Single and paired changes in a minibinder against an Actinomycetota phosphatase-domain protein

A tryptophan, the bulkiest side chain of the site, lay among helical valines, prolines and charged residues, with a loop bearing leucines nearby. The site belonged to a phosphotyrosine protein phosphatase I domain-containing protein from Actinomycetota, of which the sequence here may represent one domain. All structures and outcomes were computed, and none was measured.

Target sequence: MGDPGTTGINVLLLCTGNMCRSPVAEAFLRRKVDAAGRTDVRVSSAGLLEAGRAAPDDNVAVMTSWGIDLIDHRSRQIDAEMLAAADLVVAMAREHVREVVVNVPDAWPRTFTLREIVRRGEEVGRRTAGQPLDEWIAKVHAGRSPAMLVGSSSADDVADPMGRSRKFYEAAAEEIEELVNRLYALVWGEQ

Starting binder, 87 residues: SNELTPKELYEFAYSYTKSKVEKVASLLLKELDPKVIEEFREAAEELLEALENADDSSLKEVQRLVAKLWEAYNKVMAAARRVEERR

The two are predicted to dock like this:
């Protein structure tokens, strides 16, 4: 983890297609980071599937209502370089964590679902002023069971709105926005 | 910190492989390039065979085969998306 001392923090948001959920999480987190004037946090997103896809029309429309323009978003396919560069990987579902860990096992201690990192972070408490990110992540990681790498869980997953009506995209954006605000407060609220 | 053991990784690689096989089996395979399907099937079979007899010395080979399976799976899914887009 490249946090102690000087360099910026890289956060990678991940879902299956990088079309519906991770671009939303990326946009909300980036907005928080930018509004706080932080130049030491880099936010990006990727998916498991082939690159080059636009966000669905419903996703663009919903995010426009949040004041965020996704029209130029193009999906990226996750690779080993992105994973190695990320100080924190935040996925939308257990299946995404599983894909990362099977391919890059060393990423396990810094890879979480969004719901999981918020839940566990609230249990261990906010990262305190000056605390290196990797120290806080290690506290959040402590005691996690590899059993989550088998199966799925509605408790850990943000539902995929792909192929559903606009109201599913609205619900996903609302949930992700709330979780991202809580994640931001946990990691940067006292920084 | 909880690092994964080779045994845990192999168990997860097995579940991963079975999940991908089931996903591919759910596709309309007659509409897809048979060479892409065959490449995936061969990659899945190789990985499952390696996992059946894996021990601590197998780690590099299993990781290589997982990467091979991931690449083959992504080709299948890309082909499936192109068929869907043609409608």
């Amino acid at each position: 983890m490249g946090d102690p001392g000087t360099t910026g923090i890289n956060v990678l948001l991940l879902c299956t297609g990088n079309m519906c959920r991770s671009p939303v999480a990326e946009a909300f987190l980036r907005r928080k980071v930018d509004a706080a004037g932080r130049t030491d946090v880099r936010v990006s997103s990727a998916g498991l599937l082939e690159a080059g896809r636009a966000a669905p029309d419903d996703n663009v429309a919903v995010m426009t209502s949040w004041g965020i323009d996704l029209i130029d978003h193009r999906s990226r396919q996750i690779d080993a370089e992105m994973l190695a560069a990320a100080d924190l990987v935040v996925a939308m579902a257990r299946e995404h964590v599983r894909e990362v860990v099977v391919n890059v096992p060393d990423a396990w201690p810094r890879t979480f679902t969004l719901r999981e990192i918020v839940r566990r972070g609230e249990e261990v408490g906010r990262r305190t002023a000056g605390q290196p990110l990797d120290e806080w992540i290690a506290k959040v990681h402590a005691g996690r069971s590899p059993a989550m790498l088998v199966g799925s869980s509605s408790a850990d997953d943000v539902a995929d709105p792909m192929g559903r009506s606009r109201k599913f995209y609205e619900a996903a954006a609302e949930e992700i926005e709330e979780l991202v605000n809580r994640l931001y407060a946990l990691v940067w609220g006292e920084q | 910190s909880n690092e994964l053991t080779p045994k845990e990784l192999y168990e997860f690689a097995y579940s991963y492989t079975k999940s991908k096989v089931e996903k591919v089996a759910s596709l309309l395979l007659k509409e897809l390039d048979p060479k892409v399907i065959e490449e995936f099937r061969e990659a899945a079979e190789e990985l499952l065979e390696a996992l059946e007899n894996a021990d601590d010395s197998s780690l590099k080979e299993v990781q290589r085969l997982v990467a091979k399976l991931w690449e083959a799976y992504n080709k299948v899914m890309a082909a499936a998306r192109r068929v869907e887009e043609r409608r």

In the starting model, binder L4, in the N-terminal loop, rested against target V101, W108 and P146. On binder helix 1, L9 met target P105, F12 met target P146, L149 and V150, and Y16 and K20 made polar contacts with target E99. On binder helix 3, V66 and W70 lay against target N103, while R81 and E85 faced target R53. Every change below was made in the binder and compared with the parent, meaning the best design up to that point.

1. With W70K, predicted binding improved greatly relative to the parent. On binder helix 3, the tryptophan had leaned on target N103, whereas the lysine only grazed target E99 and N103. Elsewhere, binder N2, L4 and E11 gained contacts with target P109, P105 and P146, respectively. Binder L4 left target P146, N2 lost its backbone hydrogen bond to target W108, and E85 lost its salt bridge to target R53. A flexible, positive side chain may have suited this polar, partly acidic surface better than a rigid indole, although the lysine's own contacts did not explain so large a gain. W70K was carried forward.

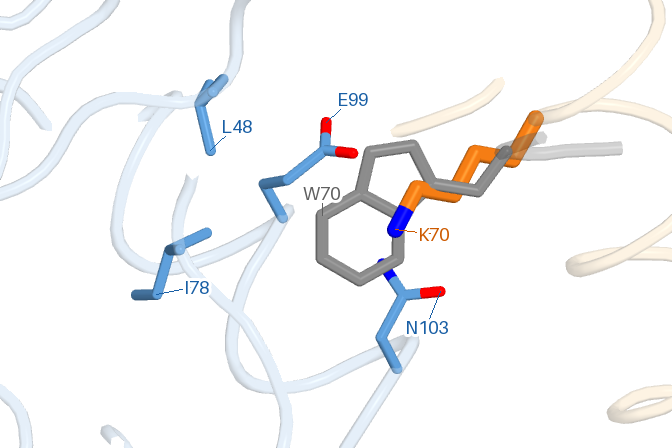
Binder change W70K near target L48, I78, E99 and N103, with the old side chain in gray, the new one in orange and target residues in blue. Dashes in these pictures mark polar contacts in a single prediction; the discussion ignores those that don't recur across predictions.

2. The binder with S15A was expected to bind less tightly than the parent. The serine, on helix 1, had formed a hydrogen bond with target R98; the alanine instead touched target V150. Binder R81 also stopped resting against target R53. In this parent, a methyl contact was apparently poor compensation for losing a hydroxyl that had a partner. The change was not kept.

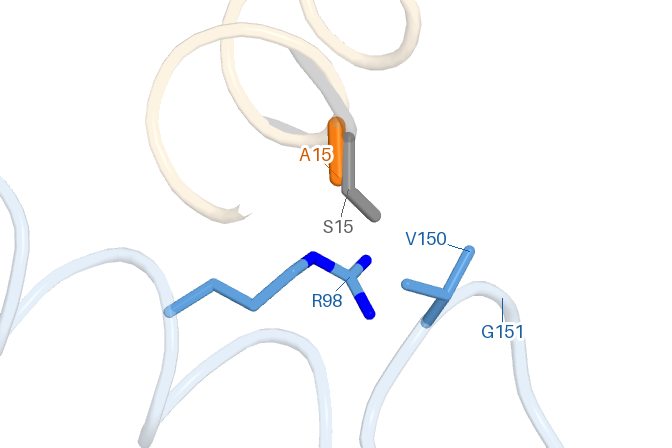
Binder change S15A beside target R98, V150 and G151.

3. For F12I, the prediction was stronger binding. The phenylalanine on helix 1 had spread across target R98, V101, W108, P146 and L149, while the isoleucine touched only R98 and L149. Binder L4 regained target P146 as E11 left it, and binder S15 exchanged its hydrogen bond to target R98 for close contact with R98 and V150. The smaller hydrophobic side chain may have let its neighbours settle against the target, a reminder that a residue's reach alone says little about the fit of the whole interface. F12I was carried forward.

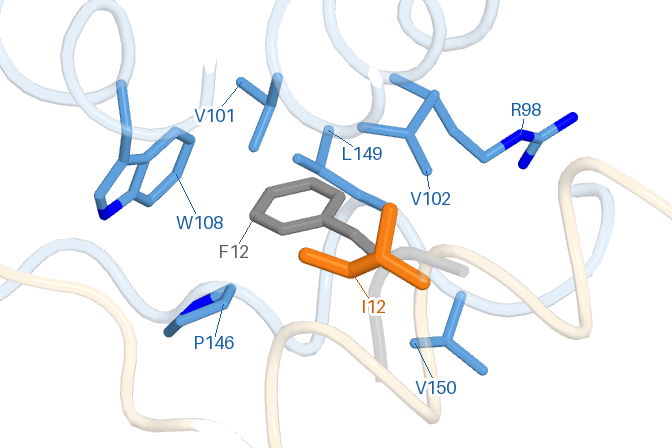
Binder change F12I among target R98, V101, V102, W108, P146, L149 and V150.

4. With S15A and N74L together, modelled binding improved relative to the parent. Binder S15 had lain against target R98 and V150 and formed a hydrogen bond to the backbone of target G151; alanine kept the first two contacts and gave up the bond. On helix 3, N74 had scarcely reached target L48 and Q77, whereas the leucine settled against target L49. Binder R81 lost some contact with target E50. The pairing of two leucines was a plausible source of the gain, and serine may have become easier to replace once it no longer bonded to R98. Neither change was tested alone in this parent, however, so neither could be credited. Both were carried forward.

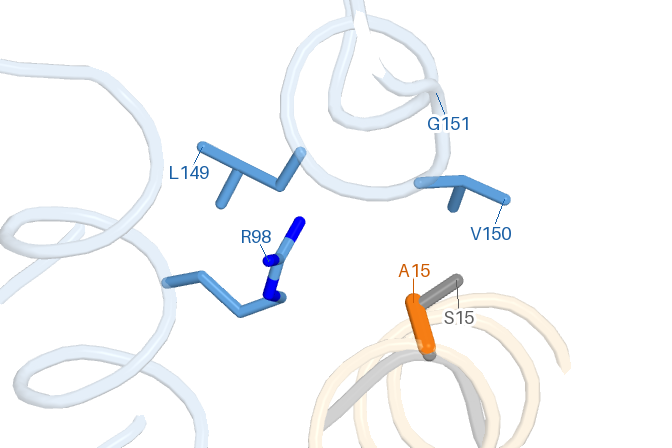
Binder change S15A near target R98, L149, V150 and G151.

5. The I12S variant was predicted to hold the target less firmly than the parent. Isoleucine had contacted target R98, V102 and L149, and serine retained only L149. Binder N2 gained a backbone hydrogen bond to target H141, L4 left target P105 and gained L149, and R81 lost its salt bridge to target E50. Taken with variant 3, this suggested that position 12 favored a hydrophobic side chain of intermediate size, serine being too small and polar to cover the patch. The parent was retained.

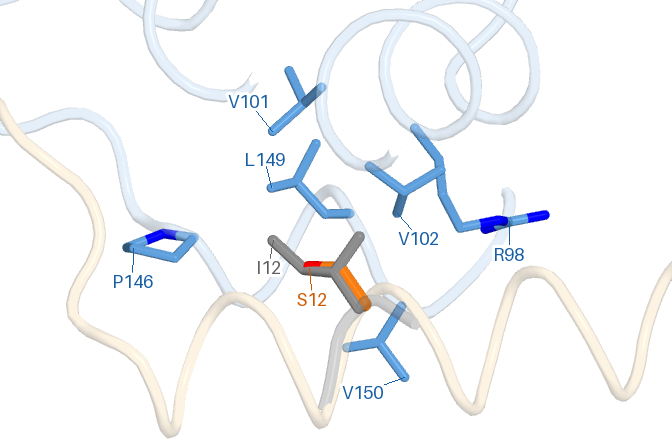
Binder change I12S among target R98, V101, V102, P146, L149 and V150.

6. For A13L, computed binding worsened sharply. The alanine on helix 1 had been only just in reach of target V102, and the leucine pressed directly against it. Binder K70 gained a hydrogen bond to target N103, but binder L4, I12 and A15 lost their contacts with target P105, V102 and R98, respectively. The larger side chain probably acted as a wedge, making a contact of its own while displacing others along the helix. It was discarded.

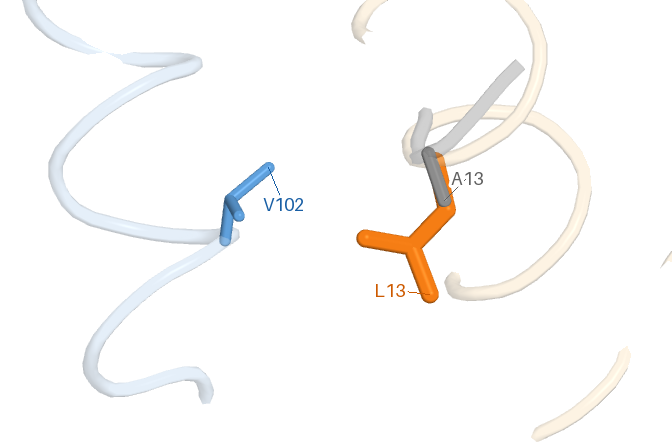
Binder change A13L beside target V102.

7. With E11I, predicted binding deteriorated relative to the parent. Both glutamate and isoleucine at this helix 1 position merely brushed target V150, so the added hydrophobic surface found little to cover. Binder I12 shifted from target V102 to V101 and P146, while binder L4 lost target P105 and A15 lost target R98. A β-branched side chain may have disturbed how the helix sat, though the contacts of position 11 itself offered no explanation. The parent was retained.

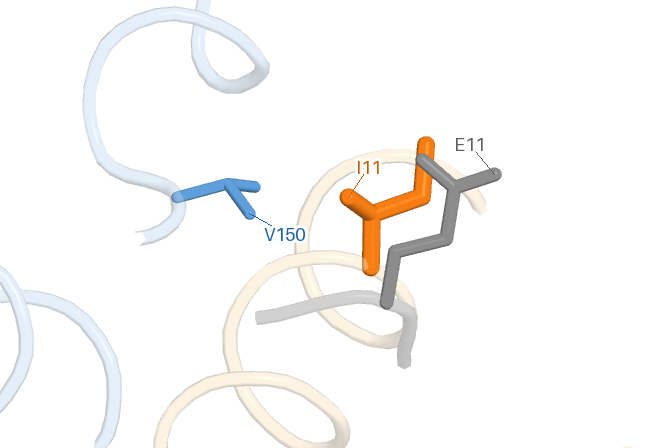
Binder change E11I near target V150.

8. The binder with L4A was expected to bind far more weakly than the parent. From the N-terminal loop, leucine had nestled among target P105, W108 and P146. Alanine still touched W108 and formed a hydrogen bond with P105, backbone to backbone. Binder E3, E11 and I12 picked up target D106, P146 and V101, respectively, but A15 lost target R98, and both L74 and M77 lost target L49. Losses as far away as helix 3 suggested that the leucine, wedged among nonpolar rings, helped to position the whole binder. The change was not kept.

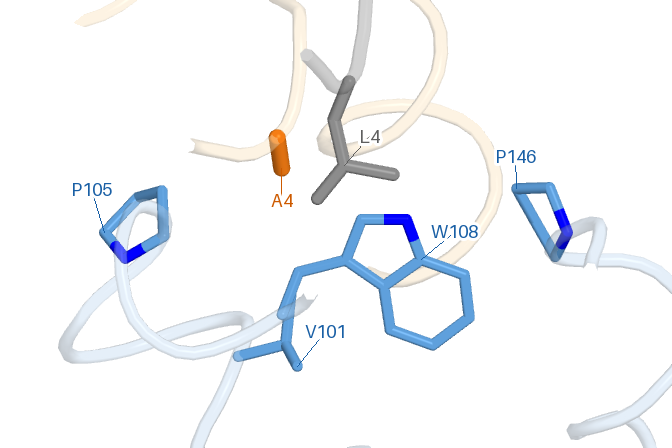
Binder change L4A among target V101, P105, W108 and P146.

9. For A78R, predicted binding stayed about the same. The alanine on helix 3 had hardly contacted target E50, and the arginine lay against it. No salt bridge appeared despite the opposite charges, and contact with this loop residue seemed to add little. The parent was retained.

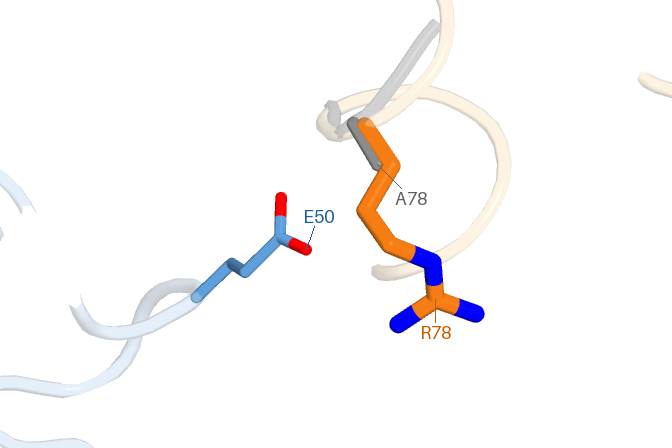
Binder change A78R beside target E50.

10. With R81I, modelled binding remained essentially level with the parent. The arginine on helix 3 had formed a salt bridge with target E50 and a hydrogen bond to the backbone of target A51, but had also rested against the like-charged target R53. Isoleucine kept only the contact with R53, and binder Y16 gained a hydrogen bond to target E99. Relief of repulsion may have offset the lost bonds, or these interactions may simply have contributed little. The change was not adopted.

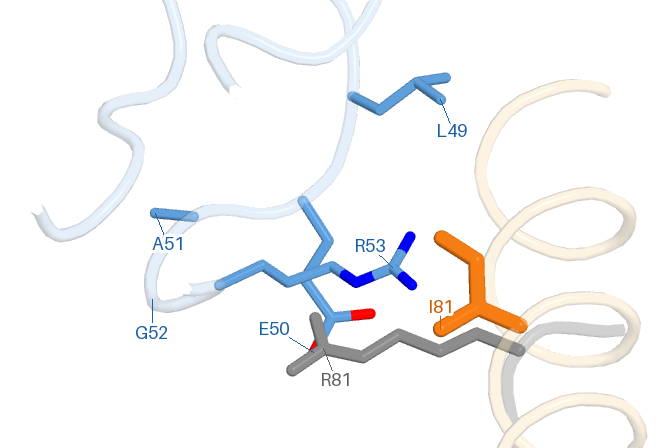
Binder change R81I along target L49, E50, A51, G52 and R53.

11. The A15D variant was predicted to bind less strongly than the parent. Aspartate preserved the alanine's contacts with target R98 and V150, and added a salt bridge to R98 and a hydrogen bond to the backbone of target G151. Binder L4 also gained target V101, and Y16 formed a hydrogen bond to target E99. The contacts therefore did not account for the decline. One possibility was that stripping water from a carboxylate beside V150 cost more than the new bonds returned, a penalty that neutral serine and alanine would largely escape. The parent was retained.

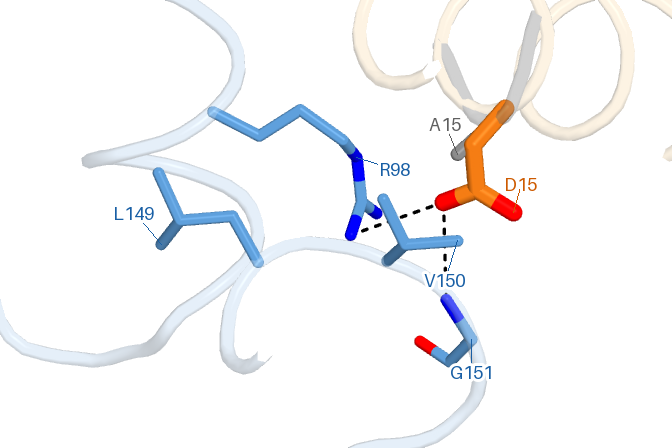
Binder change A15D near target R98, L149, V150 and G151.

12. For E11A, computed binding held roughly steady. Alanine, like glutamate, made only glancing contact with target V150. The negative charge thus appeared dispensable, and the decline in variant 7 more likely reflected the bulk or branching of isoleucine. The change was not adopted.

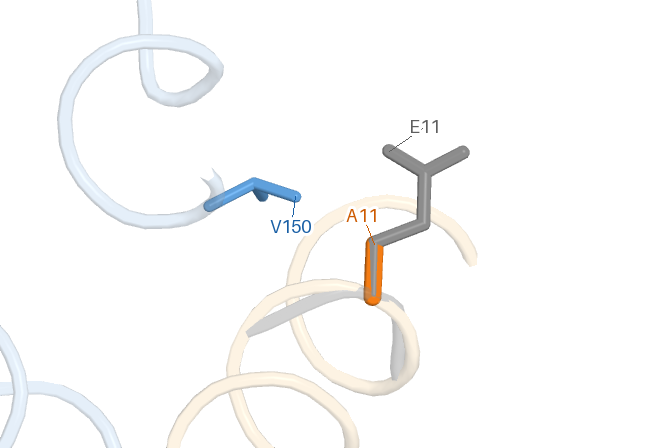
Binder change E11A near target V150.

13. With Y16R and V66I together, predicted binding deteriorated greatly. In the parent, Y16 on helix 1 had lain across target R98, E99 and V102, and V66 on helix 3 had also touched V102. The variant could not be placed reliably on the target, so no new contacts could be assigned. Arginine might have been repelled by target R98, or isoleucine might have crowded V102, but the two effects could not be separated. Both changes were discarded.

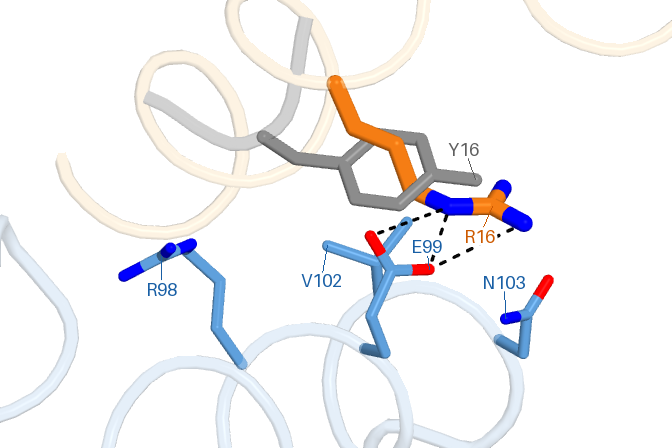
Binder change Y16R near target R98, E99, V102 and N103.

14. The binder with L4T and L9D was expected to bind much less tightly than the parent. Loop residue L4 had contacted target P105, W108 and P146, and L9 on helix 1 had contacted P105. The modelled placement of this variant was too uncertain to interpret. Replacing both leucines with shorter, polar or charged side chains probably removed the hydrophobic cover around P105. Variant 8 had shown that position 4 was sensitive by itself, so the share due to L9D remained unknown. Neither change was kept.

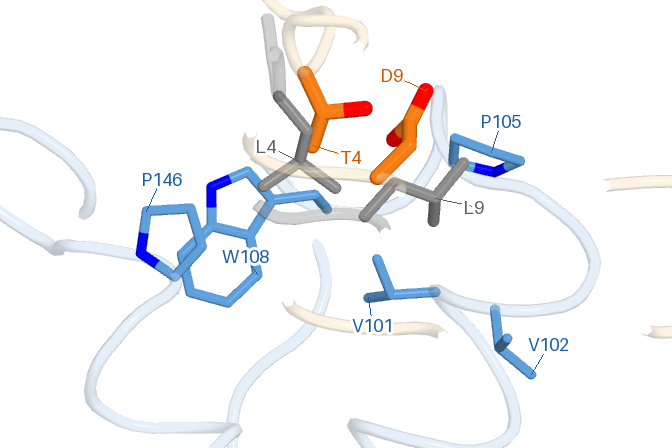
Binder changes L4T and L9D near target V101, V102, P105, W108 and P146.

15. For S1H, predicted binding was little changed. The serine at the binder's N terminus had only skimmed target H141, and the histidine made no consistent contact with the target. This end of the loop appeared to lie outside the working interface. The parent was retained.

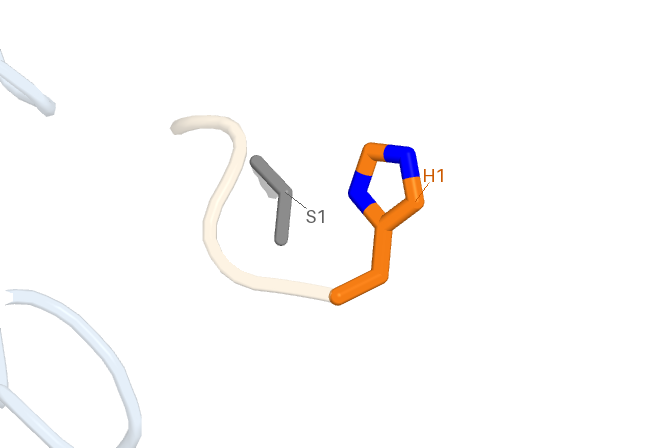
Binder change S1H, with the old binder laid onto the new pose and no target residue close enough to be drawn.

The best design overall was variant 4, which carried F12I, S15A, W70K and N74L. Its predicted binding was far better than that of the starting binder, and its interface was modelled with confidence.

Final sequence: SNELTPKELYEIAYAYTKSKVEKVASLLLKELDPKVIEEFREAAEELLEALENADDSSLKEVQRLVAKLKEAYLKVMAAARRVEERR

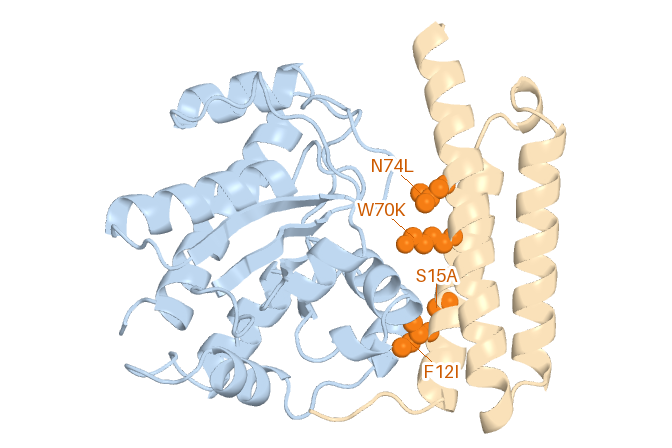
The whole final complex, with the target in pale blue, the binder in pale orange and side chains that differ from the start as orange spheres.

Against this target, the predictions favored well-sized hydrophobic side chains: leucine at binder position 4 among target P105, W108 and P146, and isoleucine at position 12 against target R98, V102 and L149. They favored a small residue at binder position 13, an uncharged serine or alanine at 15 depending on its neighbours, and lysine over tryptophan at 70. The best model also placed binder L9 on target P105, Y16 and V66 around target V102, and L74 and M77 on target L49, with binder E8 against target P146 and K20 paired with target E99. The separate contributions of these residues were not established.

The predictions disfavored small or polar replacements at binder positions 4 and 12, leucine at 13, isoleucine at 11, aspartate at 15 and the combination of Y16R with V66I. Binder positions 1, 78 and 81 tolerated the changes tried, as did position 11 with alanine. Overall, they favored an undisturbed fit of the N-terminal loop and helix 1 over the addition of individual contacts or salt bridges.